# A minibinder at work on a carboxymuconolactone decarboxylase family protein

The starting design was a 72-residue minibinder that laid three helices against a largely helical face of its target, a bacterial carboxymuconolactone decarboxylase family protein. Nothing here was measured: structures and outcomes alike are predictions.

Target sequence: MKLKPVDKPKSILLKIAYFLSKREFGKVIAPLRYIYARSTPIMMASYKIITTENKLRLPKEIKILIRYYTAHLNECTFCSNAQEFGAAKEKLKIQKLKELFNFRESTNFTPKEKSLLLYLEEVNLTKTASEQTFENLRSYFNETEIVKITWINATENYFNLMAKPLRLTSDELKFPSSKKIKT

Starting design: DDDDDDDAAEIDGALLAKAREYKKKYGPPSKKNREAWRRAMAEYFFTGFFDAPAPESDEQQEAILRILEEAM

Computed backbone of the complex, before any changes:
């Protein structure tokens, strides 16, 4: 880890956030302890991304696929490990996640899921999508859903860019329940 | 070793200002008004800063109130 931990927060907000992290995750999670405790406005904005996603009407499995595949493409091990815990909590099979880099050949993904994974691959690698890939996606998702998919991918990139350059690469999480970065 | 958030003072100030407002409304935290206090502060904390519903757990709400009381 490139940063020193914040172990004795002075602010009221941070003290409450540390208590809540311990209750939900069994410890003060590394993103909070090393990164987000250093800027309360950034911590609150990052948590707002999480609460906004919870309000979006998309199947939870789809949200997990977006975040997990994006994190894996960005090689953010901390981020993808966090999404694996989320997948287990939502009863998504871990075996299915292991087939993601072979999704085109996998029988564990529907054509709808494959259209999503192809879209995510192109966007994350080229920052756009071909007309063919977009039209294939549109045949399975309406335009509102496509905005939500694109937003979740964009915000996962935000989290990966906060975690990876600052070296959140080896934190192992023990949870009674799966949760992403939480303030 | 104080590396925590230099920007926190404004947010802490907002929390304390709200607590002073509730002190006018309910009186200071006491055994008789504690449920109203913990509910009000938990609701404000979660909706004001996290855009999320307060936890329903009395234990979690109580812990938030205790941290705030120490700061008041």
């Amino acid at each position: 880890m490139k940063l020193k931990p914040v172990d004795k927060p002075k602010s009221i907000l941070l003290k409450i956030a540390y208590f809540l992290s311990k209750r939900e995750f069994g410890k003060v999670i590394a993103p909070l302890r090393y990164i987000y405790a250093r800027s309360t406005p950034i911590m609150m904005a990052s948590y707002k991304i999480i609460t906004t996603e919870n309000k979006l009407r998309l199947p939870k499995e789809i949200k997990i696929l977006i975040r997990y595949y994006t994190a894996h493409l960005n090689e953010c091990t901390f981020c993808s490990n966090a999404q694996e815990f989320g997948a287990a909590k939502e009863k998504l099979k871990i075996q299915k996640l292991k087939e993601l880099f072979n999704f085109r050949e996998s029988t564990n993904f529907t054509p709808k899921e494959k259209s999503l994974l192809l879209y995510l691959e192109e966007v994350n690698l080229t920052k756009t999508a071909s007309e063919q890939t977009f039209e294939n996606l549109r045949s399975y998702f309406n335009e509102t859903e496509i905005v939500k998919i694109t937003w979740i991918n964009a915000t996962e990139n935000y989290f990966n860019l906060m975690a990876k350059p600052l070296r959140l690469t080896s934190d192992e999480l023990k949870f009674p329940s799966s949760k992403k970065i939480k303030t | 070793d104080d590396d925590d958030d230099d920007d926190a003072a404004e947010i802490d100030g907002a929390l304390l200002a709200k607590a002073r407002e509730y002190k006018k409304k309910y009186g200071p935290p006491s055994k008789k008004n504690r449920e109203a206090w913990r509910r009000a502060m938990a609701e404000y904390f979660f909706t004001g800063f996290f855009d999320a519903p307060a936890p329903e757990s009395d234990e979690q709400q109580e812990a938030i109130l205790r941290i705030l009381e120490e700061a008041m």

Hydrophobic side chains from the binder's helices gathered around the target's I12, L13 and I16, while its acidic N-terminus lay near target R38 through P41. Binder D51 formed salt bridges with target K48 and K55, and binder E59 formed one with target R23.

## Helix 1, from target I12 to M44

The first candidate, L16A, shortened a helix 1 leucine that rested on target I12. Scoring it suggested poorer binding, so the starting sequence remained the working design. The variant could not be placed reliably on the target. Alanine may be too short to cover I12 or to brace the binder's own helices.

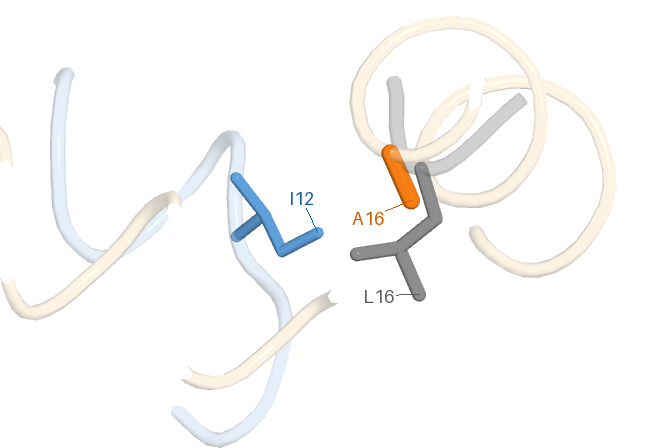
L16A beside target I12, with the old side chain in gray, the new one in orange and the target in blue. The close-ups each come from a single predicted structure, whose polar contacts are dashed; some don't hold up in repeat predictions, and the text doesn't count them.

D7L replaced a helix 1 aspartate that touched target P41. Predicted binding went up sharply, and this became the working design. Leucine reached target T40, P41 and M44, although binder D4 and D5 gave up some contacts. This largely nonpolar patch probably suits a hydrocarbon better than a charge that prefers water.

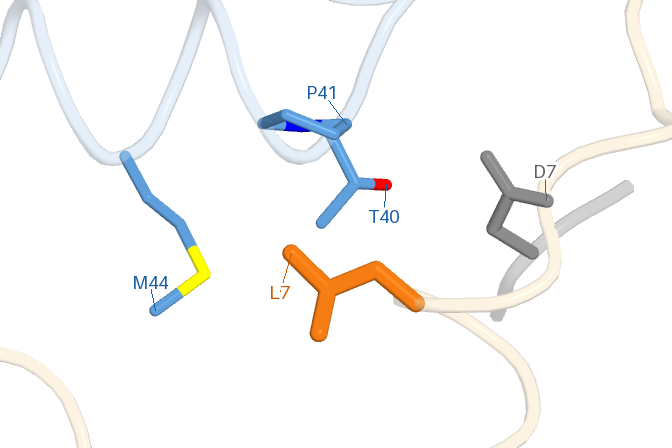
D7L near target T40, P41 and M44, with the old binder overlaid on the new pose.

L7Y exchanged that leucine, lying across target T40, P41 and M44, for tyrosine. Here's my read on the prediction: probably a loss in affinity, so leucine stayed. Tyrosine kept T40 and P41, but neither it nor binder I11 touched target M44. The rigid ring may have fitted the patch less well.

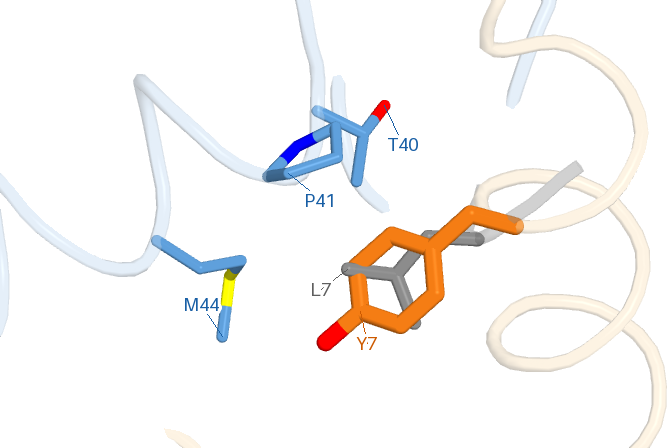
L7Y with target T40, P41 and M44.

## Around target F19, L20 and R23

Q60I changed a helix 3 glutamine that leaned on target L20. The variant seemed, in the model, to bind more strongly than the working design, and it was carried forward. Isoleucine touched target F19, L20 and R23, while binder S57 gained a hydrogen bond to R23. A compact hydrophobe plausibly suits both the nonpolar pair and the carbon stem of arginine.

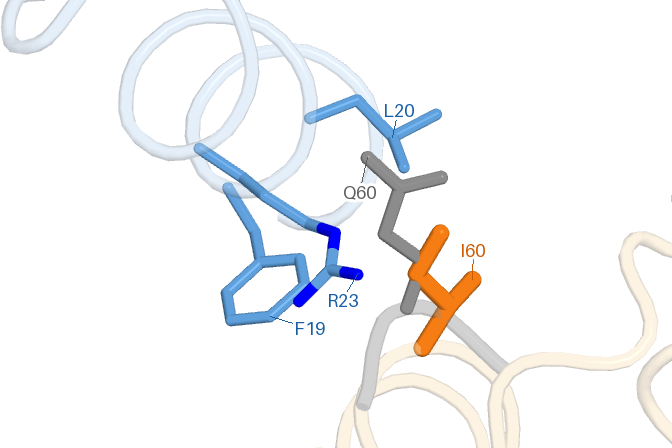
Q60I among target F19, L20 and R23.

S57D replaced the loop serine that hydrogen-bonded to target R23. Scoring suggested unchanged binding, and the candidate was set aside. Aspartate made a salt bridge with R23, but binder L15 and E59 lost packing contacts. An exposed charge pair may offer little more than the hydrogen bond it replaces.

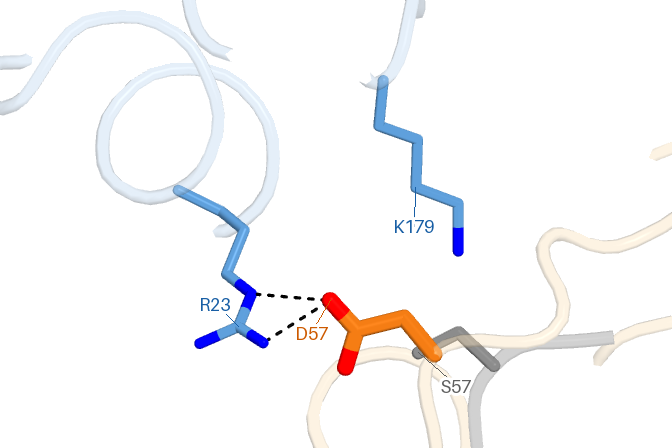
S57D with target R23 and K179.

## The helices facing target I12 through L20

L15M/L16H/F46H changed two helix 1 leucines on target I12 and a helix 2 phenylalanine on target L20. Predicted binding fell steeply. No dependable pose emerged, so the cause is uncertain, though polar histidines may have disrupted hydrophobic packing at the interface or within the binder.

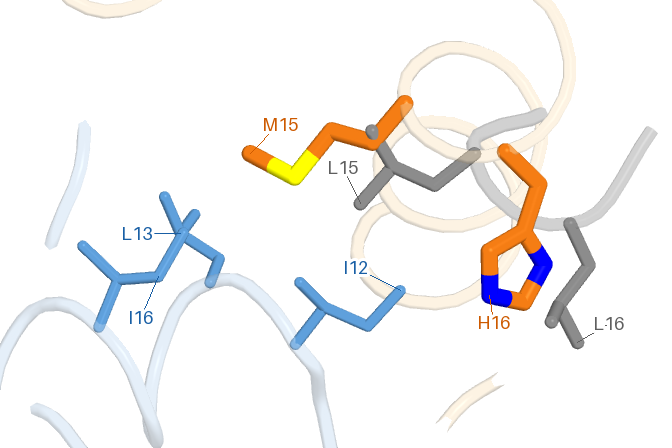
L15M and L16H near target I12, L13 and I16.

D1K/F46I/L68Y altered the binder's first residue, which grazed target R38, along with its F46 on target L20 and its helix 3 L68 on target I12. My read on the model was a probable large loss in affinity. Neither K1 nor I46 held a lasting contact, and Y68 only brushed target I16. Lost hydrophobic coverage is a plausible cause, but no single replacement can be blamed.

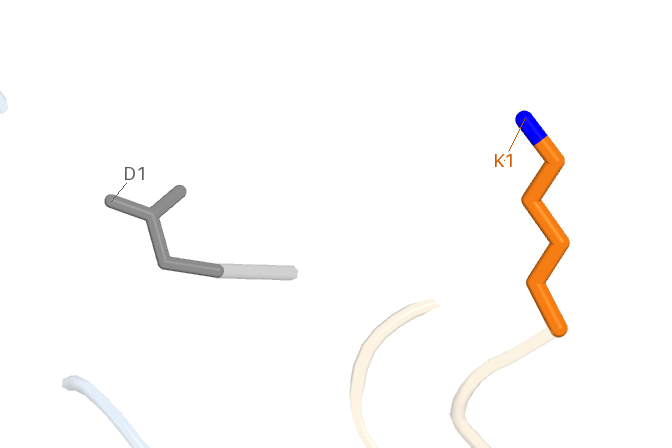
D1K, with the old binder overlaid on the new pose and no target residue close enough to draw.

I67F enlarged a helix 3 isoleucine that touched target I12, K15 and I16. The modelled variant seemed to bind about as strongly as the working design, which kept its isoleucine. The ring retained K15 and I16 and traded I12 for target F19, perhaps an even exchange of nonpolar surface.

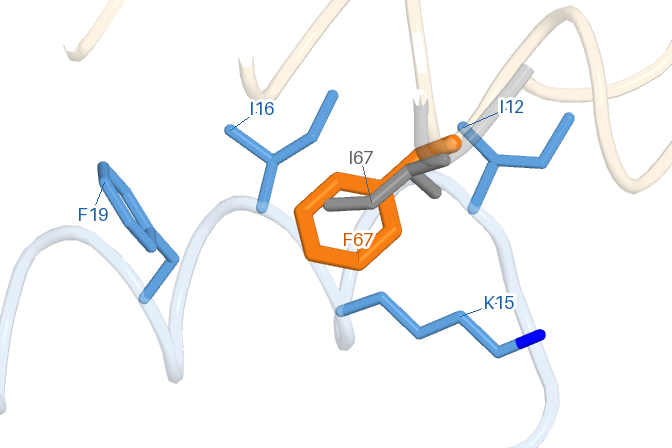
I67F with target I12, K15, I16 and F19.

I60W put tryptophan in place of the isoleucine against target F19, L20 and R23. Scoring pointed to poorer binding. Tryptophan kept L20 and R23 but lost F19, and binder S57 lost its hydrogen bond to R23. The bulky ring probably disturbed a corner that isoleucine filled comfortably.

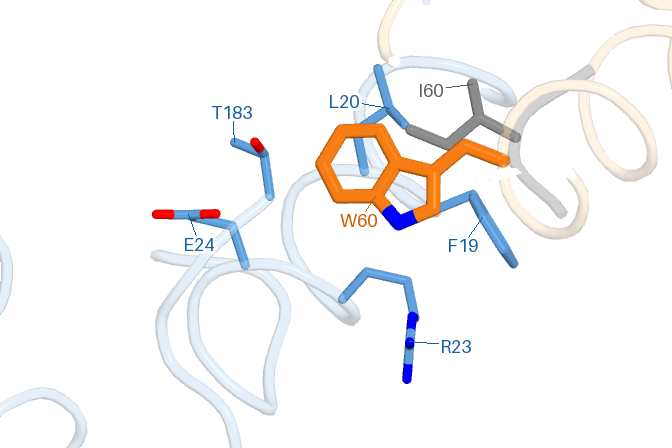
I60W near target F19, L20, R23 and E24.

L68V trimmed the helix 3 leucine resting on target I12. Predicted binding stayed put, as did the working design. Valine only skimmed I12, suggesting that close packing from this position was dispensable while other binder residues surrounded it.

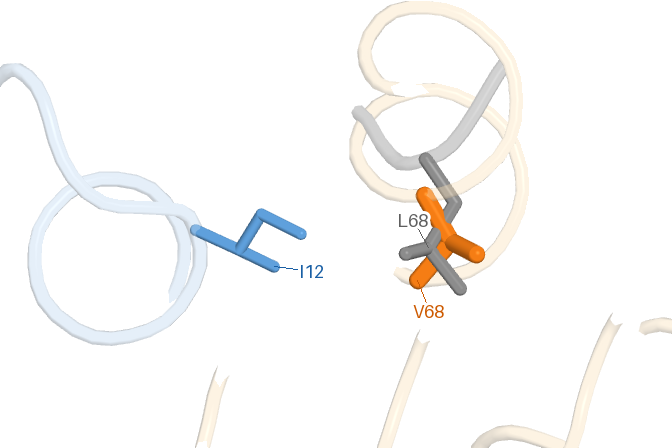
L68V beside target I12.

G13A/Y26H/L68V combined the same trim at target I12 with replacements at two helix 1 positions that had no regular target contact. My read on this prediction was probably no real difference, and none was kept. Binder A13 and H26 stayed off the interface and V68 again grazed I12, consistent with the result for L68V alone.

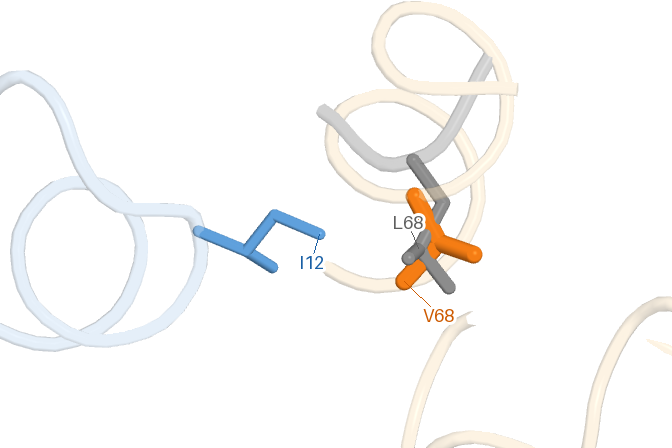
The L68V replacement of G13A/Y26H/L68V, beside target I12.

D12Y/I67F/A71I changed binder D12, which touched target S11 and I12 and hydrogen-bonded to the backbone of I12 and L13. It also changed binder I67, on target I12, K15 and I16, and binder A71, on I12. The variant was predicted to bind far less strongly than the working design, and its placement was unreliable. Since I67F alone had been neutral, suspicion falls on the removal of aspartate's hydrogen bonds or on crowding at position 71, though neither was isolated.

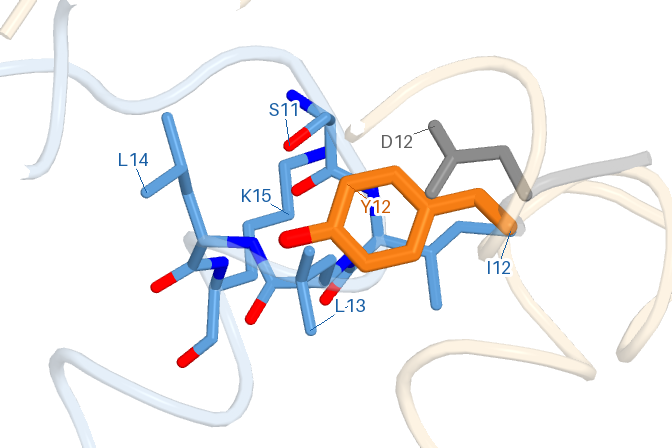
D12Y near target S11, I12 and L13, with the variant overlaid on the earlier design's pose.

F45V shrank a helix 2 phenylalanine lying on target L13 and I16. Scoring suggested unchanged binding, so it was not adopted. Valine kept only I16, while binder F49 picked up target L13 and binder F50 reached target I16 and L20. These neighbors may have made up for the missing ring.

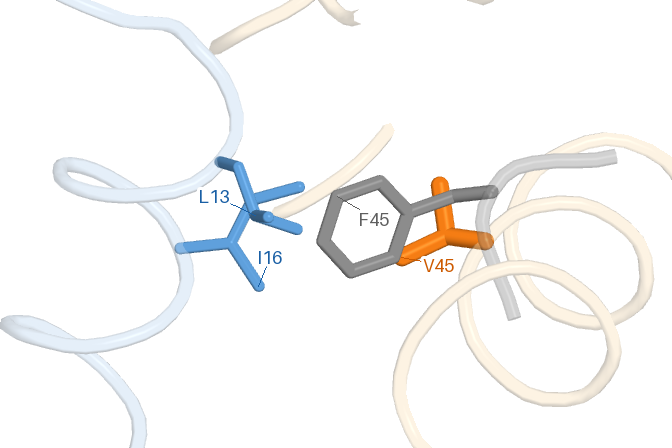
F45V with target L13 and I16.

D12H/L15Y/E59W replaced the aspartate bonded to the target backbone, a leucine on target I12, and a helix 3 glutamate that touched target F19 and paired with R23. Computed binding dropped a long way. Binder H12 and Y15 still touched I12, and W59 lay on F19 and R23, but the backbone hydrogen bonds and the salt bridge were gone. Packing apparently could not substitute for those polar links, although each replacement's share is unknown.

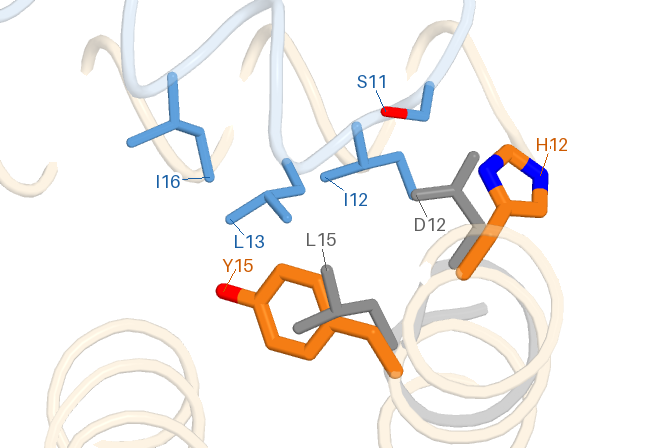
D12H and L15Y near target S11, I12, L13 and I16.

D1S/F45D/I60W changed the terminal aspartate grazing target R38, the phenylalanine on target L13 and I16, and the isoleucine on target F19, L20 and R23. I read the prediction as a likely loss in affinity. Binder S1 and D45 had no stable target contact, W60 sat on target I16 and F19, and binder S57 and E59 lost their polar links to R23. I60W had been unfavorable alone, so any added cost from a charge at position 45 is unclear.

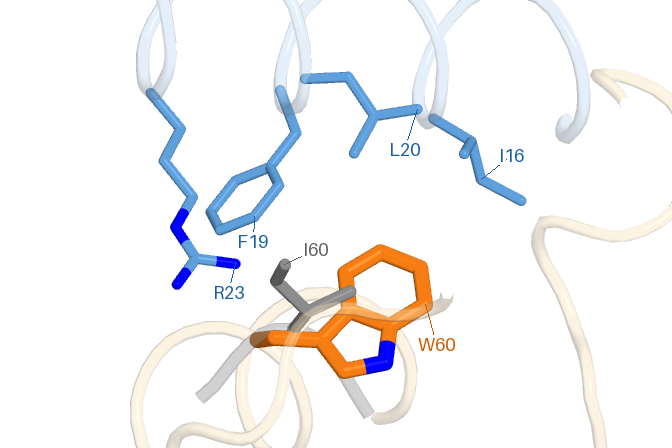
The I60W replacement of D1S/F45D/I60W, with target I16, F19, L20 and R23.

## Helix 2 and the loop near target Y47

F45L/A52Q/S57D replaced the phenylalanine on target L13 and I16, a loop alanine without a settled target contact, and the serine bonded to target R23. The modelled variant seemed to bind more strongly, and all three replacements entered the working design. Binder L45 kept I16, Q52 reached target Y47 and T51, and D57 formed a salt bridge with R23. Glutamine's longer reach is an appealing explanation, since S57D alone had been neutral, but the gain belongs to the combination.

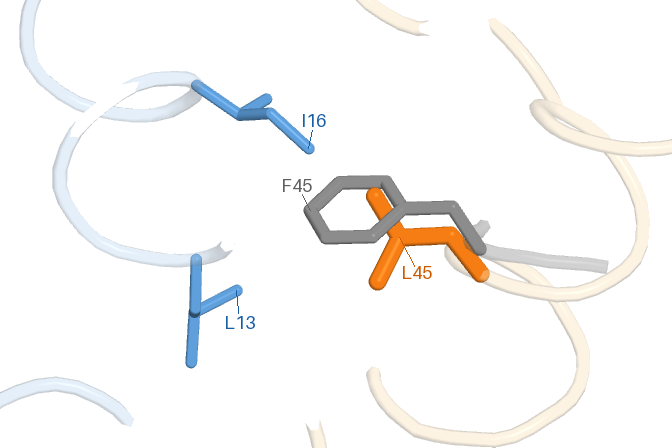
F45L with target L13 and I16.

L7A/F49Y/F50W changed the leucine on target T40, P41 and M44 and two helix 2 rings: F49, which brushed M44, and F50, which lay on target L13, M44 and Y47. Scoring suggested poorer binding, and the working design stood. Binder A7 kept only P41, Y49 touched M44, and W50 traded M44 for target L20. Binder Q52 exchanged its packing for a hydrogen bond to Y47. Reduced coverage at position 7 would fit the earlier results, but the ring replacements may also have mattered.

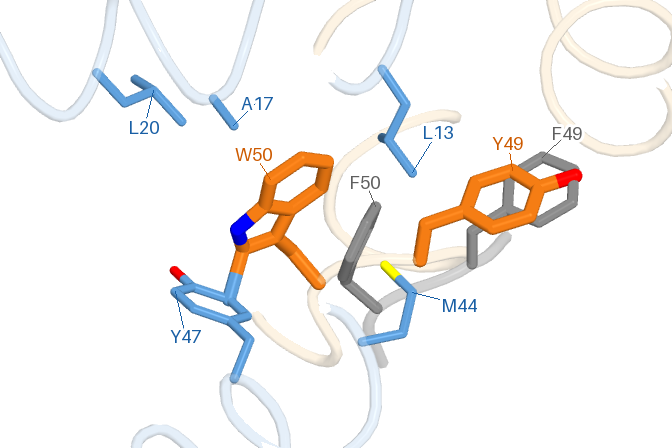
F50W and F49Y among target L13, A17, L20, M44 and Y47.

## The whole interface

The best design carried D7L/F45L/A52Q/S57D/Q60I. It was predicted to bind far better than the start, with a confidently modelled interface.

Final design: DDDDDDLAAEIDGALLAKAREYKKKYGPPSKKNREAWRRAMAEYLFTGFFDQPAPEDDEIQEAILRILEEAM

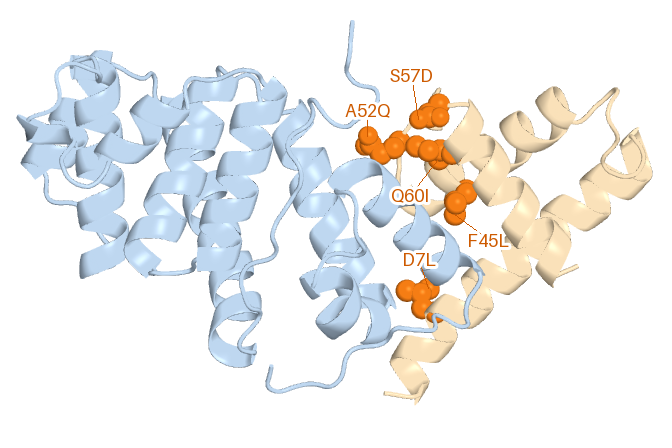
The final complex, with the target in pale blue, the binder in pale orange and side chains that differ from the start as orange spheres.

The predictions favor medium-sized aliphatic side chains at two binder positions: leucine at 7, against target T40, P41 and M44, and isoleucine at 60, beside target L20 and R23. At both, the polar original and a larger aromatic did worse. They also favor hydrophobic cover around target I12, L13 and I16, notably from binder L16, while positions 45, 67 and 68 tolerated some other nonpolar side chains.

Around that core, the favored design placed binder D12 against the target backbone, Q52 on target Y47 and T51, D51 opposite target K48 and K55, and D57 and E59 opposite target R23. Support for these rests on modelled contacts and combined replacements. The predictions argue against alanine at binder position 16, tyrosine at 7 and tryptophan at 60. They also advise caution in replacing binder D12 or F46: every candidate that did so fared far worse, though always with other replacements alongside.